# Editing a nanobody against general secretion pathway protein G

The target is general secretion pathway protein G from *Desulfobotulus*, or possibly one domain of it: MIDILQRLVLAAAVSGAIALNMDEIQGFYEETMTASQRVTAAGDLRSISIMLDYEFMQSGRYPSERNFERWLQQRFQENELRELNRDQWGNTYRYSTGPDRRSFVLASAGPDGEFDTEDDMIRTGP

The starting nanobody, numbered sequentially along its chain: QVQLVESVGGLVQPGDSLRLSCAASGPLSYFRHLAWFRQVPGKEREFVSHIVLDITTRYADSVEGRFTISRDSAKRTVYLQMNTLAPEDTAAYYCAATTDEMIYPRNPKSYDSWGQGTLVTVSS

Computed backbone of the complex, before any changes:
Amino acid sequence: MIDILQRLVLAAAVSGAIALNMDEIQGFYEETMTASQRVTAAGDLRSISIMLDYEFMQSGRYPSERNFERWLQQRFQENELRELNRDQWGNTYRYSTGPDRRSFVLASAGPDGEFDTEDDMIRTGP
Amino acid sequence: QVQLVESVGGLVQPGDSLRLSCAASGPLSYFRHLAWFRQVPGKEREFVSHIVLDITTRYADSVEGRFTISRDSAKRTVYLQMNTLAPEDTAAYYCAATTDEMIYPRNPKSYDSWGQGTLVTVSS
Repeated sequence: MIDILQRLVLAAAVSGAIALNMDEIQGFYEETMTASQRVTAAGDLRSISIMLDYEFMQSGRYPSERNFERWLQQRFQENELRELNRDQWGNTYRYSTGPDRRSFVLASAGPDGEFDTEDDMIRTGP
Repeated sequence: QVQLVESVGGLVQPGDSLRLSCAASGPLSYFRHLAWFRQVPGKEREFVSHIVLDITTRYADSVEGRFTISRDSAKRTVYLQMNTLAPEDTAAYYCAATTDEMIYPRNPKSYDSWGQGTLVTVSS
């Protein structure tokens, strides 16, 4: 009887220690992943912007809003870049251009996947 | 270096309209992003509206449909048209700008040029 209680107390202590260590490890992992995703997302927007500027230099216009998704898919495949058709959180980019297609606005909705929120990241060019 | 100066605000009645202007000391073409923020004393500065180039605009949910941001590069001025004003809109209004190409438009830390602010009071 007493030996069973001692085993239960030890099991609870061990379980508590594991839970505390797992919580700390999970918190560090999530913090590191969030920071890494934000850095990569900024880099991805910059990479797409460079490809957009190259298109502008070659043809005198940025891609149309209608053709942007296809244009992006083709460009990352042709340049052997990793897939850039979605942001770090799996959402499509919002792309807008001026009426003469000589400027652009490129937006990522960020972690919440909703545009026009606190975590939107917006880049403009040229 | 470039200074932003808001127009004089005012005291208005609920349902009134008011247009704020923000004059820049240099060409607006230097700024990629322009925005309005507001602040009630004792609270954090709150996003109101954002315009990038002349292409897209964004609004806080509380003002969408009532407020309109615009710019006039020839006059070096950014505007905030405020319609259907309510007591909840009482605040100090600030215009903000940045030359940065990539920002989080709703975050005040994204902006490096700020006006001094102008008070808008909507009587209750």

All structures and binding effects here are computed rather than measured.

## The nonpolar contacts of CDR3 and CDR2

Does M102L/Y104S, in CDR3, make a worse binder than the starting design? Yes, it is predicted to bind worse, and the model cannot place it reliably. The binder's Met102 originally lies against the target's Ala42, Leu45, Met121 and Arg123, and its Tyr104 covers Asp119, Asp120 and Met121. Branched leucine and small serine may fill this surface poorly, though either could be responsible.

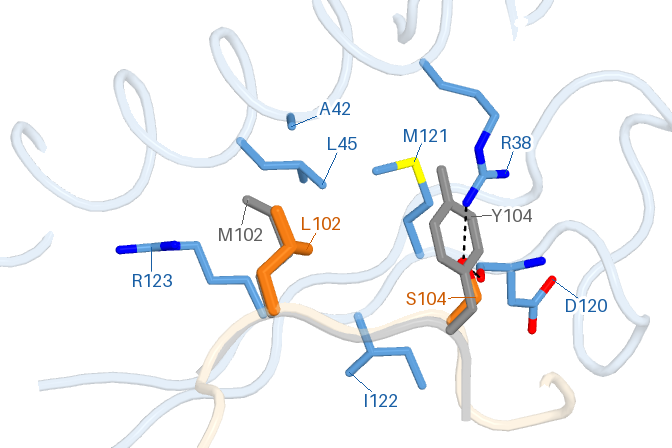
M102L/Y104S near the target's Ala42, Leu45 and Met121, with old side chains gray, new ones orange and target residues blue. These views use one predicted model apiece and draw its polar contacts as dashes; only those that persist from model to model count as bonds in the text.

Does I55A/Y104F weaken or strengthen binding? It greatly weakens predicted binding, again leaving the pose uncertain. In CDR2, Ile55 touches the target's Ser96 to Gly98 and Ser103 to Val105. Alanine shortens that side chain while phenylalanine removes Tyr104's hydroxyl, and the two effects cannot be separated.

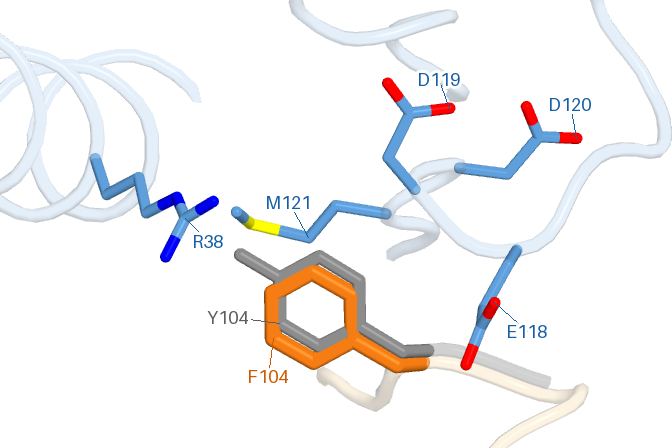
Y104F beside the target's Asp119, Asp120 and Met121.

Does the CDR2 variant V52T/I55Q show enhanced affinity? No, computed affinity is much diminished, and no dependable pose emerges. The binder's Val52 rests on the target's Val105 and Thr124. Making both it and Ile55 polar may spoil their shared contact with Val105.

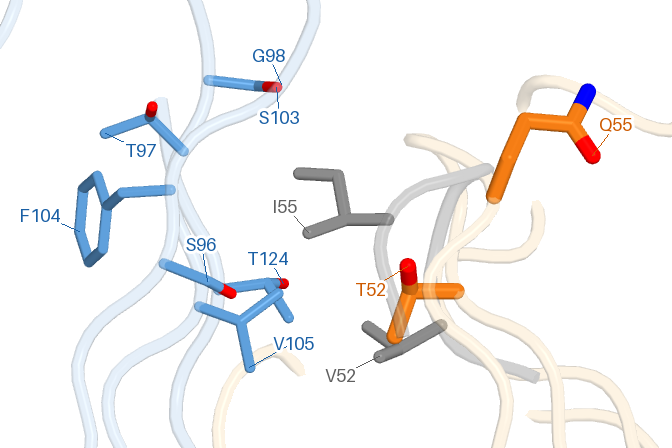
V52T/I55Q near the target's Ser96, Val105 and Thr124.

## CDR3 along the target's acidic loop and final strand

Does E101Q/N107R, in CDR3, help or hurt? It helps predicted binding greatly and becomes the running best. The binder's Gln101 trades glutamate's salt bridge with the target's Arg123 for a hydrogen bond, keeps its backbone pairing with Thr124, and adds hydrogen bonds to the backbone of Thr124 and Pro126.

Where Asn107 had no lasting contact, Arg107 forms a salt bridge with the target's Asp119 and a hydrogen bond to Glu118's backbone, despite the like charge of Arg38 nearby. The binder's Arg106 also gains a salt bridge with Asp116. Positive charge plausibly suits this acidic loop, but this round cannot divide the credit between the edits.

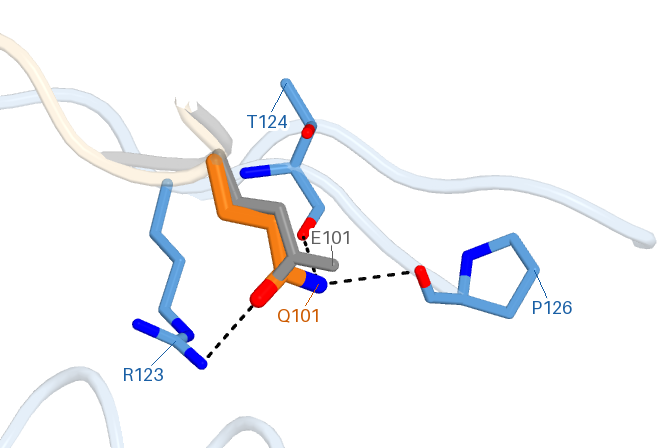
E101Q beside the target's Arg123, Thr124 and Pro126.

How does R106Y, in CDR3, affect binding? Unfavourably: modelled binding suffers. Tyrosine keeps arginine's contact with the target's Asp116, Thr117 and Glu118, including the hydrogen bond to Asp116's backbone. It cannot keep the salt bridge, which is the likely cost in this design.

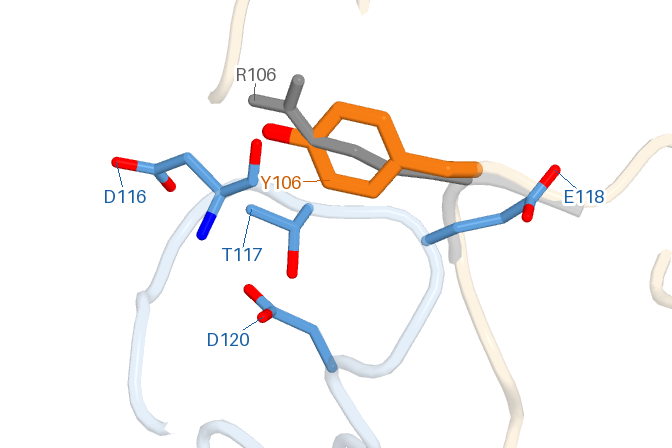
R106Y against the target's Asp116, Thr117 and Glu118.

Does R106S/R107F make a worse binder than the running best? Yes, it is expected to bind worse. Both new side chains touch only the target's Glu118. The arginines' salt bridges to Asp116 and Asp119 vanish along with their hydrogen bonds, and a new bridge from the binder's Arg58 to Asp120 apparently cannot compensate.

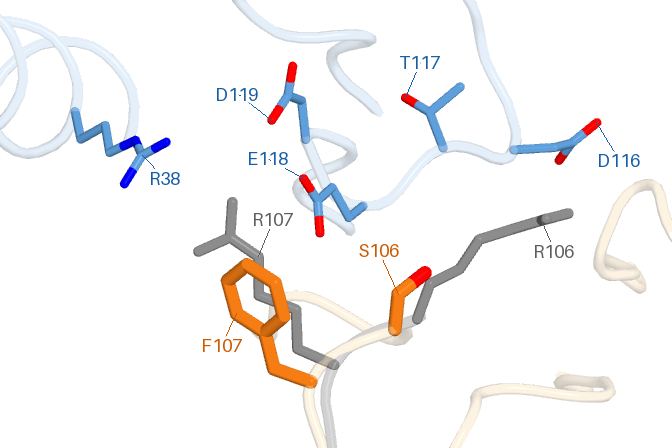
R106S/R107F beside the target's Asp116, Glu118 and Asp119.

Does Y104W/R107K weaken or strengthen binding? It weakens binding in the prediction. The binder's Trp104 keeps tyrosine's contacts and adds the target's Asp120. Lys107, though still positive, loses the Asp119 salt bridge and the Glu118 hydrogen bond, and Arg106 loses its bridge too. Arginine's broad, forked tip may matter beyond its charge, although tryptophan could share the blame.

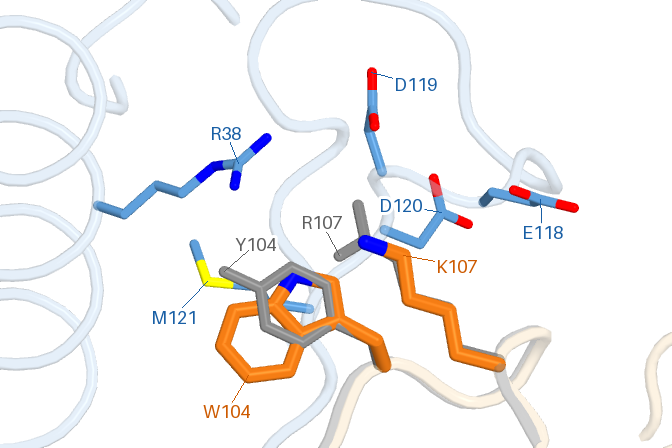
Y104W/R107K near the target's Glu118, Asp119, Asp120 and Met121.

Does the R32F/Y104I variant show enhanced affinity over the running best? No, predicted affinity drops sharply. In CDR1, Arg32 hydrogen-bonds to the target's Thr124 and the backbone of Pro126, whereas phenylalanine merely leans on Thr124. In CDR3, Ile104 keeps Met121 but trades Asp119 for Asp120, while Arg106 loses its salt bridge and Arg107 its hydrogen bond. The damage may come from either loop or both.

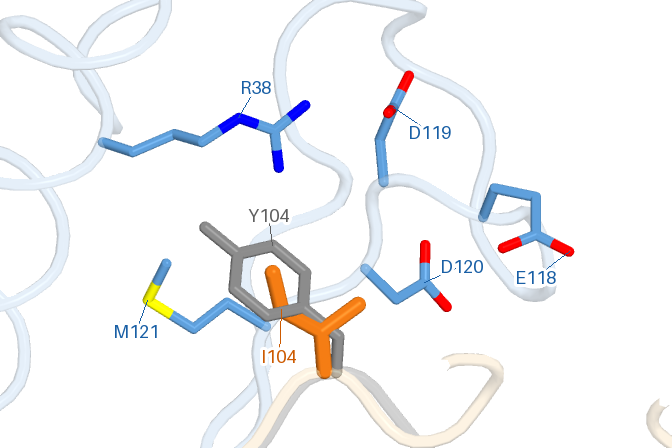
Y104I beside the target's Asp119, Asp120 and Met121.

## CDR2 and the target's strands

Does T56N, in CDR2, help or hurt? It helps computed binding and is carried forward. The binder's Thr56 only grazes the target's Ser96 and Val105, while asparagine hydrogen-bonds to Ser96. Its amide probably reaches a polar partner that the shorter threonine cannot use well.

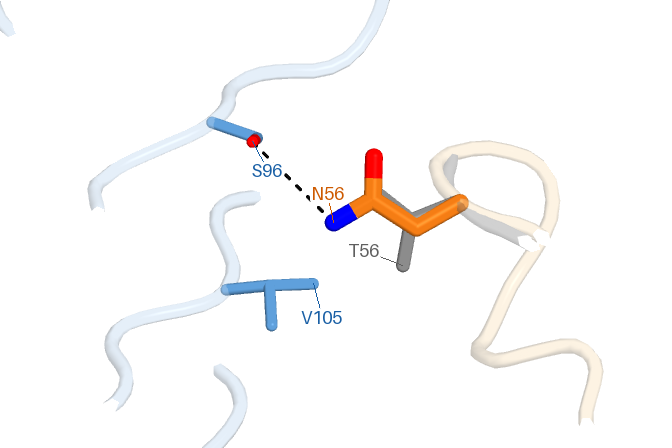
T56N beside the target's Ser96 and Val105.

What does L53F, also in CDR2, do to binding? Predicted binding is essentially unaltered, so the edit is set aside. Leucine touches the target's Thr124, and the larger ring extends to Ser103 and Val105. However, the binder's Val52 loses Val105 and its Ile55 loses Ser96 and Thr97, so gains and losses may cancel.

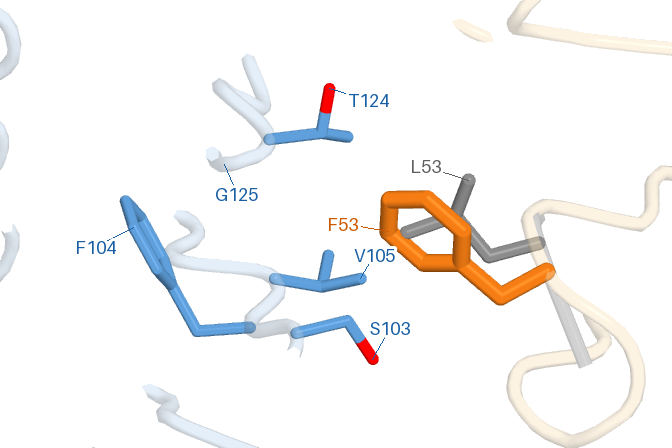
L53F against the target's Ser103, Val105 and Thr124.

Does L53F/R106Y make a worse binder than the running best? Yes, it is modelled to bind worse. The binder's Phe53 makes the same wider contact, and Tyr106 hydrogen-bonds to the target's Asp116 and reaches Asp120, but has no salt bridge. Since L53F alone is neutral and R106Y alone hurts, tyrosine is the likelier cause.

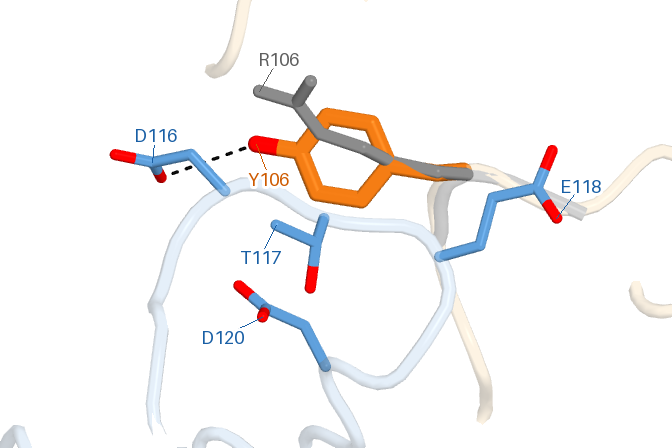
R106Y near the target's Asp116, Thr117, Glu118 and Asp120.

Does L53F/I55E weaken or strengthen binding? It strengthens predicted binding, and both edits enter the running best. The binder's Phe53 again spans the target's Ser103, Val105 and Thr124. Glu55 gives up isoleucine's broad contact and only brushes Gly98 and Pro99, while Arg58 loses its Asp116 salt bridge but also its proximity to the like-charged Arg94.

Because L53F alone changes little, the gain appears to need Glu55, at least alongside Phe53. The contacts do not readily explain why.

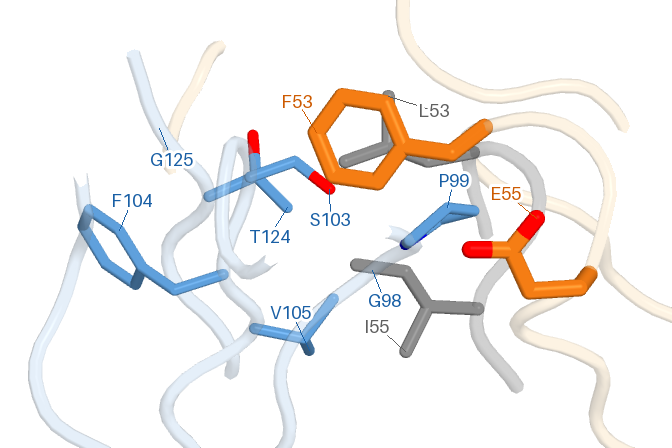
L53F/I55E near the target's Gly98, Pro99, Ser103, Val105 and Thr124.

## CDR3 and the target's charged residues

Does the F53L/Q101R variant show enhanced affinity over the running best? No, expected affinity is diminished. In CDR2, the restored leucine keeps the target's Ser103 and Val105 but misses Thr124. In CDR3, Arg101 gains a salt bridge with the target's Asp53, yet replaces glutamine's hydrogen bond to Arg123 with a pairing of like charges. Repulsion, the missing ring or both could account for the decline.

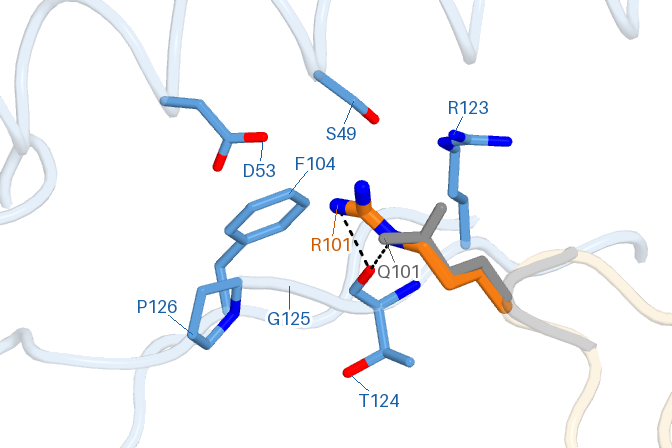
Q101R near the target's Asp53, Arg123 and Thr124.

Does R107E help or hurt? It hurts predicted binding badly. The binder's Glu107 scarcely reaches the target's Glu118, and both the Asp119 salt bridge and the backbone hydrogen bond are gone. An acid presumably fits poorly against an acidic loop, and this lone edit gives the clearest evidence for arginine here.

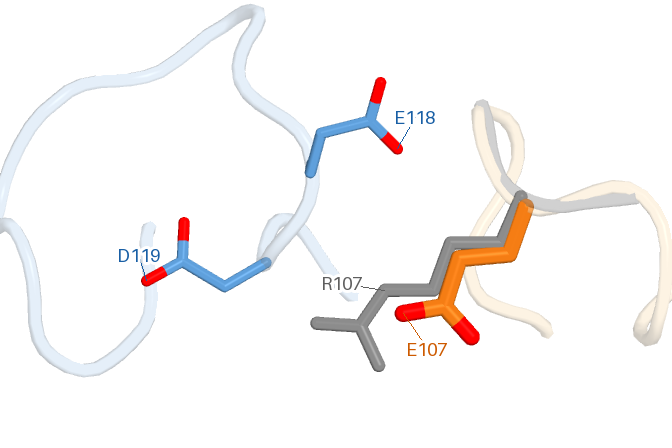
R107E beside the target's Glu118 and Asp119.

What is the effect of T98N/R106Y, both in CDR3? It is neutral in the prediction, and the running best stays. Neither threonine nor asparagine at binder position 98 keeps hold of the target. Tyr106 again exchanges the Asp116 salt bridge for a hydrogen bond and contact with Asp120. Those same contacts accompanied a decline with L53F/R106Y, so they do not explain the tolerance here.

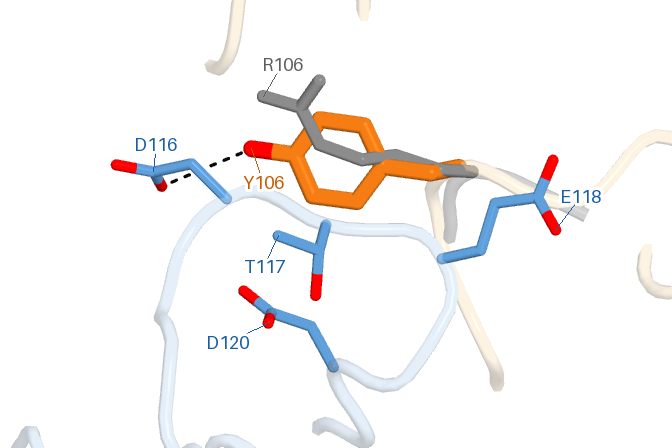
R106Y beside the target's Asp116, Glu118 and Asp120.

Does R106Y/P108F make a worse binder than the running best? No, it is predicted to bind about the same, and is not kept. Position 108 in CDR3 makes no lasting target contact as proline or phenylalanine, and Tyr106 sits as in the previous round. The cost of losing Arg106 seems to depend on the rest of the binder.

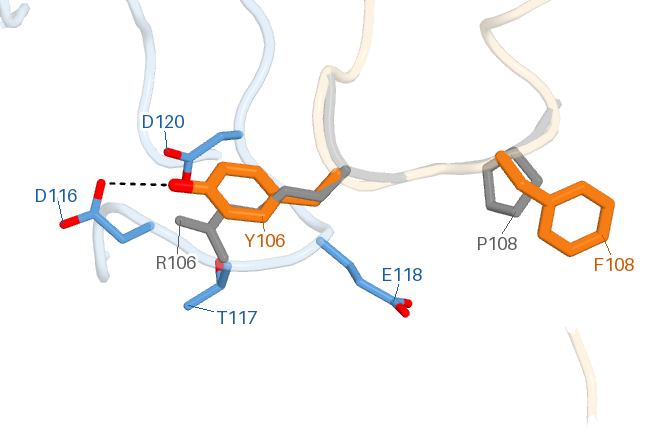
R106Y/P108F, with the target's Asp116, Thr117, Glu118 and Asp120.

## What this target wants from a binder

The best design overall carries L53F/I55E/T56N/E101Q/N107R. It has a confidently modelled interface and is predicted to bind far better than the start.

Its sequence: QVQLVESVGGLVQPGDSLRLSCAASGPLSYFRHLAWFRQVPGKEREFVSHIVFDENTRYADSVEGRFTISRDSAKRTVYLQMNTLAPEDTAAYYCAATTDQMIYPRRPKSYDSWGQGTLVTVSS

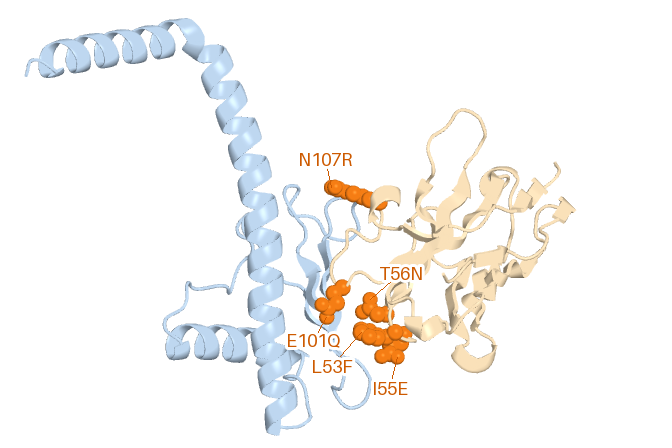
The whole final complex, with the target pale blue, the binder pale orange and side chains that differ from the start as orange spheres.

The predictions favor a CDR3 that pairs backbone to backbone with the target's Ile122 and Thr124, through the binder's Ile103 and Gln101, and presents positive charge to the acidic loop. Arginine at binder position 107, facing Asp119, has the strongest support. Arginine at 106 bridges to Asp116, though tyrosine is tolerated in some combinations. Neutral, hydrogen-bonding glutamine at 101 suits the target's Arg123.

The predictions also favor keeping the binder's flexible, nonpolar Met102 and aromatic Tyr104 around the target's Met121, and Arg32 for its hydrogen bonds to Thr124 and Pro126. Every variant replacing these fares worse, although always with a second edit present. In CDR2, they favor an amide at 56 for the target's Ser96, and an aromatic ring at 53 together with glutamate at 55.

Above all, the predictions argue against an acid at binder position 107. More tentatively, they discourage lysine there, arginine at 101, and polar replacements at 52 and 55 together.